The target is the ribosome maturation factor RimM from Neisseriaceae.

Target sequence: MSDTQNWVGMGYIKGAFGVKGWVKVQASTEYADSLLDYPTWRLVKGKDVQIAEVEFGKVAGDELQVKFTHINDRDAAALMRGYTIEVSRDEFAETEEDEFYWADLVGMQVVNRENIALGEVAKLMETGAHDVLIVCGEHGEKLIPFVSHFVDDVNKETRVITVDWGLDY

Starting binder sequence: QFEFSERSLQEWLRLFERAFRIIRRFRRFLARFFREDFNDDDDDDDDEIFEIYELLEEMKEFMIQMYHEMVRFLRELQQQ

Every structure here is a computed model, and every binding outcome is a prediction rather than a measurement.

Problem: The starting design is the first baseline. In its first helix, Ile22 only grazes the target's Asp33; in its second, Arg75 rests on the target's Met125 and forms a salt bridge with Glu141. What happens with methionine in place of Ile22 and glutamine in place of Arg75?

Solution: The mutant is inferior by the score and is set aside. It cannot be placed reliably on the target. Losing the salt bridge is a plausible cause, though the two mutations are not separated.

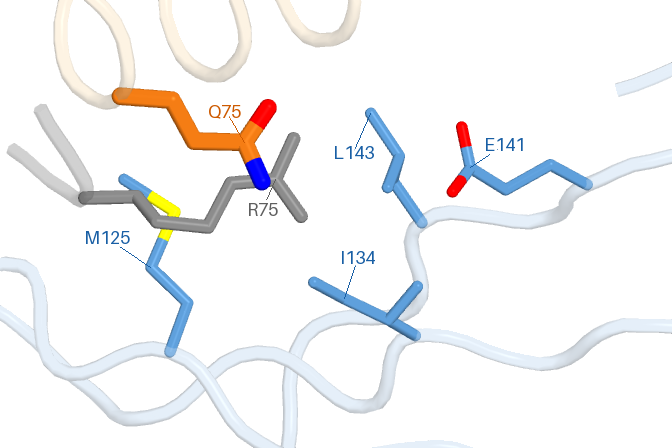
Glutamine in place of Arg75 near the target's Met125, Ile134, Glu141 and Leu143, with the old side chain gray, the new one orange and target residues blue. In every panel, a dashed line is a polar contact in that particular model; the description keeps to bonds found in a majority of the models.

Problem: The binder's Glu17, in the first helix, hydrogen-bonds to the target's His130, and Gln78, in the second, to the backbone of the target's Glu126. How does threonine in place of each fare?

Solution: The score rates this mutant inferior, so the baseline stays. Its position on the target is uncertain. Threonine may be too short to make either bond.

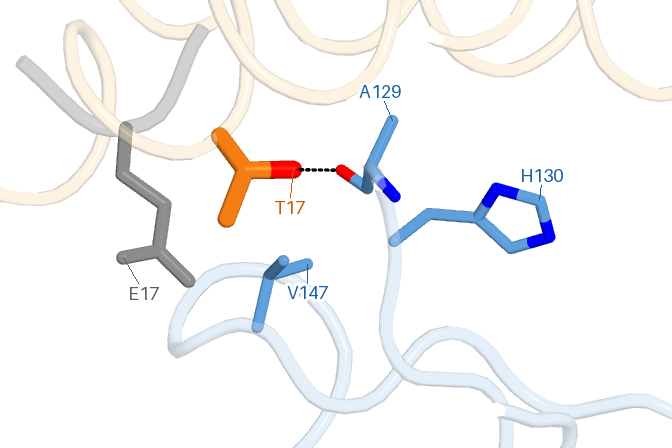
Threonine in place of Glu17, with the target's Ala129, His130 and Val147.

Problem: His68, in the binder's second helix, lies against the target's Leu143, Trp165 and Tyr169. What does methionine in place of His68 do?

Solution: The score is about level, and histidine stays. Methionine touches the same residues, suggesting that a nonpolar chain can replace the ring without adding anything.

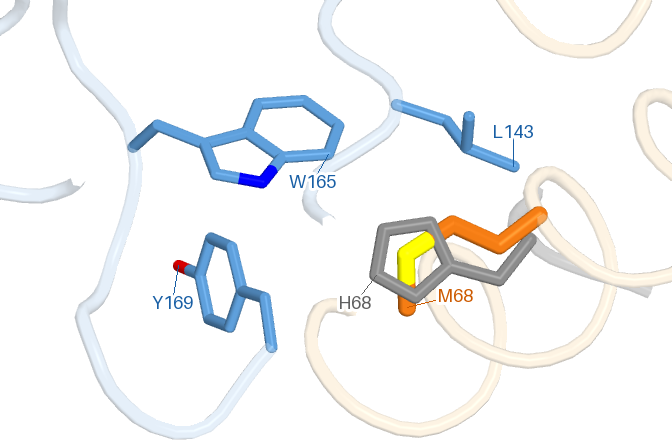
Methionine in place of His68, with the target's Leu143, Trp165 and Tyr169.

Problem: Further along that helix, Leu74 sits against the target's Met125 and Thr127. What follows from arginine in place of Leu74?

Solution: By the score the mutant is inferior, and it is dropped. No dependable binding arrangement emerges, perhaps because a long, charged side chain suits this largely nonpolar contact poorly.

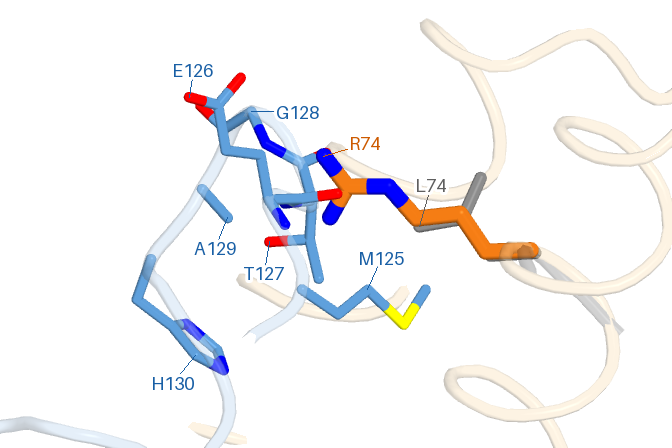
Arginine in place of Leu74, overlaid on the earlier design's pose, with target residues Met125 through His130.

Problem: Gln10, early in the binder's first helix, hydrogen-bonds to the backbone of the target's Thr127 and touches Thr127 and Gly128. How does methionine in place of Gln10 compare?

Solution: It is inferior by the score, so glutamine remains. The modeled placement is unreliable. Methionine lacks glutamine's amide, which may help fasten the helix to this target loop.

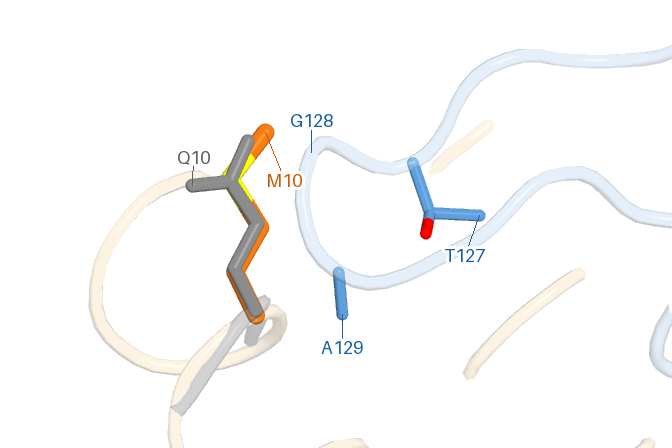
Methionine in place of Gln10, overlaid on the earlier design's pose, with the target's Thr127, Gly128 and Ala129.

Problem: The binder's His68 still meets the target's Leu143, Trp165 and Tyr169. What about glutamine in place of His68?

Solution: This mutant is far superior by the score and becomes the baseline. Gln68 gives up Tyr169, keeps touching Leu143 and Trp165, and hydrogen-bonds to the backbone of Leu143. The binder's Arg72 also gains a salt bridge with the target's Glu141. Since methionine offered packing alone and changed little, these polar links probably explain the gain.

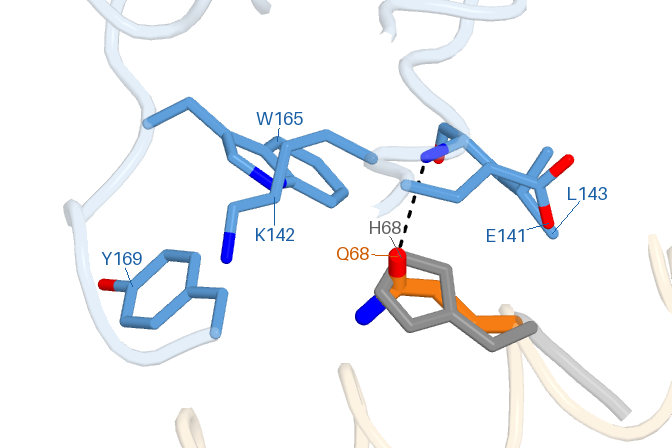
Glutamine in place of His68, with the target's Glu141, Lys142, Leu143, Trp165 and Tyr169.

Problem: The binder's Arg75 leans on the target's Met125 and pairs with Glu141. What comes of tyrosine in place of Arg75?

Solution: The score marks it far inferior, and arginine is kept. Tyrosine still touches Met125, and it meets and hydrogen-bonds to the target's Lys123, but the salt bridge is gone. The new contacts apparently cannot replace a positive charge beside Glu141.

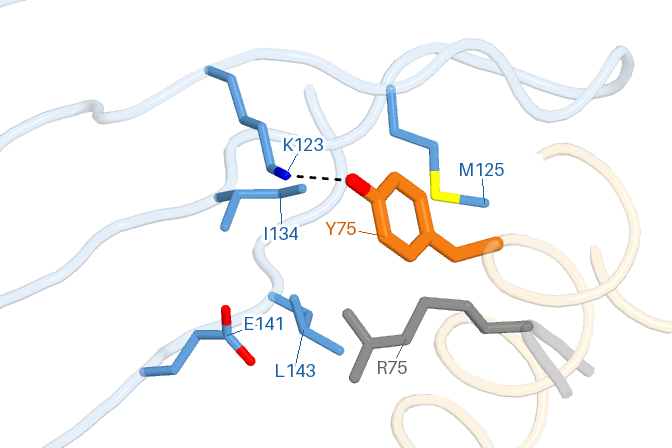
Tyrosine in place of Arg75, with the target's Lys123, Met125, Ile134, Glu141 and Leu143.

Problem: In the binder's first helix, Gln10 bonds to the backbone of the target's Thr127, while Arg21 forms a salt bridge with the target's Asp37 and touches His149. What results from leucine in place of Gln10 and glutamate in place of Arg21?

Solution: The pair is inferior by the score and is not kept. Leucine touches Thr127 and Gly128 without the hydrogen bond, and glutamate bonds to His149 but leaves Asp37, whose charge it shares. The binder's Arg14 also loses a bond to the backbone of Gly128, and Arg18 loses the target's Tyr31 and Asp33. Either mutation could be loosening this helix.

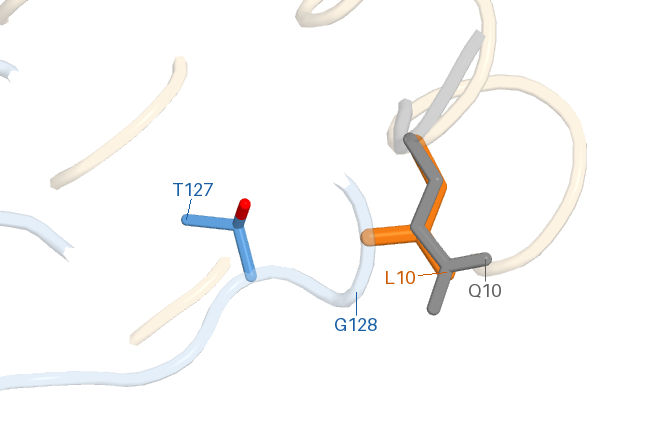
Leucine in place of Gln10, with the old binder overlaid on the new pose and the target's Thr127 and Gly128 drawn.

Problem: Ile64, in the binder's second helix, nestles against the target's Trp165 and Tyr169. How does glutamine in place of Ile64 perform?

Solution: Far inferior by the score, it is discarded. The model cannot settle on a placement. These aromatic rings likely need a hydrophobic partner, a role that a polar amide fills poorly.

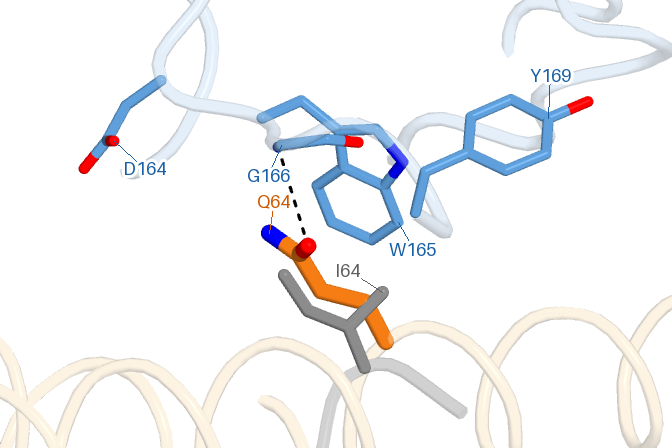
Glutamine in place of Ile64, with the target's Asp164, Trp165, Gly166 and Tyr169.

Problem: The binder's Arg24, in the first helix, touches and hydrogen-bonds to the target's His149; Glu61, in the second, just brushes the target's Tyr169. What is the effect of histidine in place of Arg24 and lysine in place of Glu61?

Solution: The mutant is superior by the score, and both mutations join the baseline. His24 stays against His149 without the bond, while Lys61 lies on Tyr169 and forms a salt bridge with the target's Asp168. The binder's Glu17 gains packing with His130 and His149 and a bond to His149, although Gln10 and Arg14 lose contacts with Gly128. Reversing a charge near Asp168 may help, but neither mutation is tested alone.

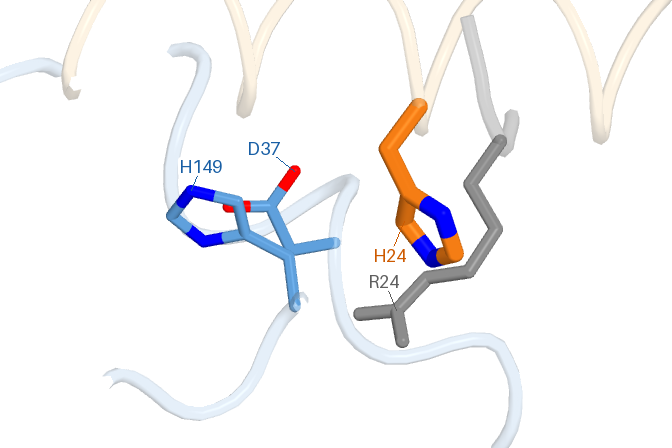
Histidine in place of Arg24, with the target's Asp37 and His149.

Problem: Arg28, in the binder's first helix, bonds to the backbone of the target's Leu36, and Lys61 meets Asp168 and Tyr169. What happens with serine in place of Arg28 and alanine in place of Lys61?

Solution: The score hardly moves, and the baseline stands. Serine makes no lasting contact, and alanine only skims Tyr169. The binder's Arg25 also loses contacts with the target's Asp33 and Leu36, and Arg32 with Glu55. The contacts do not explain the tie, which cautions against crediting Lys61's salt bridge for the previous gain.

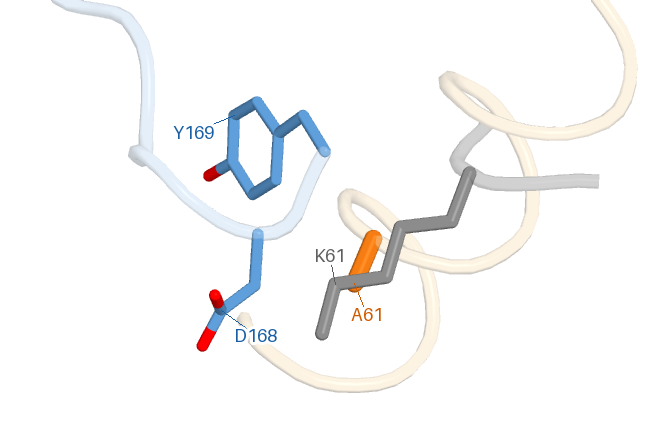
Alanine in place of Lys61, with the target's Asp168 and Tyr169.

Problem: The binder's Glu36, in the first helix, has no stable target contact; Lys60, in the second, touches the target's Phe150 and forms a salt bridge with Asp164. How do lysine in place of Glu36 and histidine in place of Lys60 fare?

Solution: By the score this mutant is superior, and both mutations are carried forward. Lys36 has no stable contact either, and His60 loses the salt bridge and merely grazes Phe150 and Tyr169, so direct contacts offer no explanation. Glu36 lay near the target's Glu55 in the starting model, so relief of repulsion is one possibility.

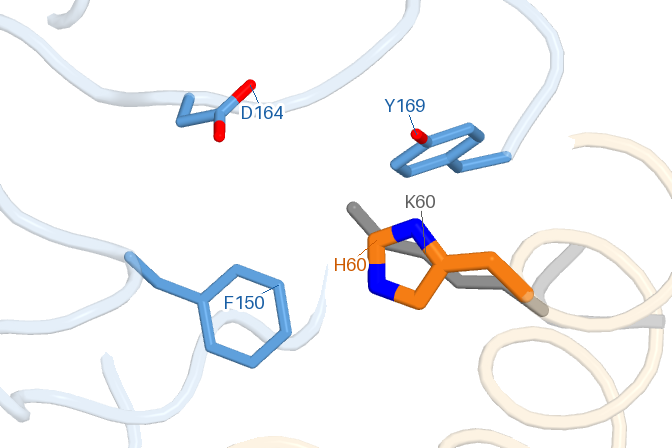
Histidine in place of Lys60, with the target's Phe150, Asp164 and Tyr169.

Problem: Arg35, in the binder's first helix, makes no consistent contact with the target. What does isoleucine in place of Arg35 bring?

Solution: The two designs are comparable by the score, so arginine stays. Isoleucine also stays clear of the target, which probably explains the tie, although the binder's Arg32 gains a bond to the backbone of the target's Val54.

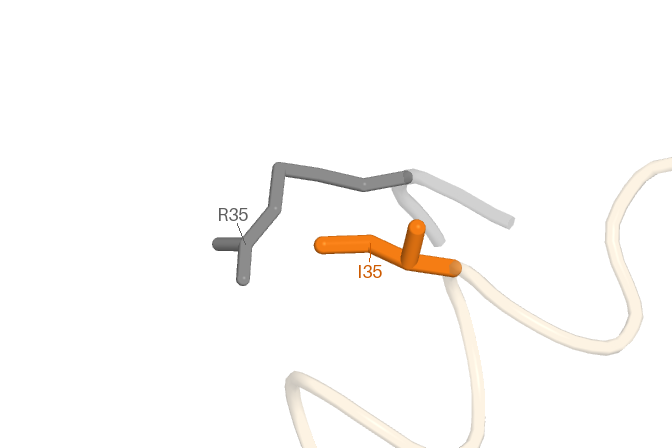
Isoleucine in place of Arg35, with no target residue close enough to draw.

Problem: The binder's Lys61 pairs with the target's Asp168 and touches Tyr169, while Ile64 now meets Phe150, Trp165 and Tyr169. What follows from arginine in place of Lys61 and glutamate in place of Ile64?

Solution: The mutant proves far inferior by the score and is set aside, with no trustworthy placement. Glutamate is the likelier cause: it puts a charge against aromatic rings, where even neutral glutamine fared poorly, whereas arginine preserves lysine's charge.

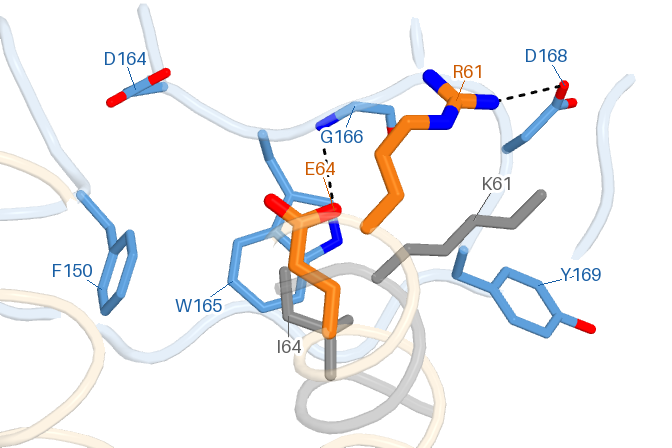
Glutamate in place of Ile64 and arginine in place of Lys61, with the target's Phe150, Asp164, Trp165, Gly166, Asp168 and Tyr169.

Problem: The binder's Arg21 pairs with the target's Asp37 and touches His149, and Arg75 pairs with Glu141 and touches Met125. How do glutamate in place of Arg21 and methionine in place of Arg75 compare?

Solution: The score judges the mutant inferior, leaving the baseline unchanged. Glu21 has no lasting contact, Met75 lies against the target's Met125 and Ile134, and the binder's Glu17 loses His149. The missing salt bridges probably outweigh the added packing, though their shares are unknown.

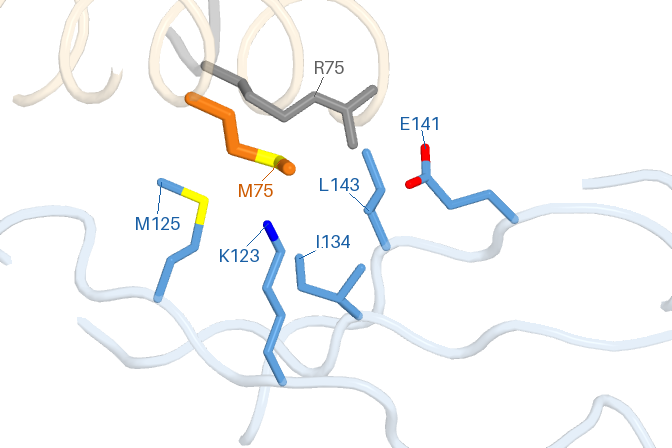
Methionine in place of Arg75, with the target's Lys123, Met125, Ile134, Glu141 and Leu143.

The best design carries histidine in place of Arg24, lysine in place of Glu36, histidine in place of Lys60, lysine in place of Glu61 and glutamine in place of His68. It is far superior to the start by the score, and its interface is predicted with confidence.

Final binder sequence: QFEFSERSLQEWLRLFERAFRIIHRFRRFLARFFRKDFNDDDDDDDDEIFEIYELLEEMHKFMIQMYQEMVRFLRELQQQ

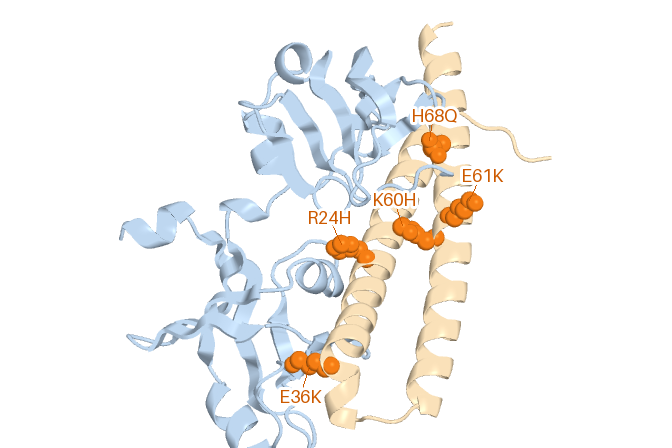
The final complex, with the target pale blue, the binder pale orange and side chains that differ from the start as orange spheres.

The predictions favor hydrophobic side chains along the binder's second helix: Ile64 against the target's Phe150, Trp165 and Tyr169, and Leu74 against Met125 and Thr127. Tyr67 and Val71 extend this surface in the models but are untested. Glutamine is favored at binder positions 68 and 10, where it bonds to the target backbone at Leu143 and Thr127. Arginine at 75 suits the target's Glu141. On the weaker evidence of paired mutations, so does arginine at 21 for Asp37, and glutamate at 17 for His130 and His149. Positions 28, 35 and 61 appear more forgiving. The predictions argue against polar or charged residues at 64, a positive charge at 74, an acid at 21, and trading the amide at 10 or the charge at 75 for nonpolar packing.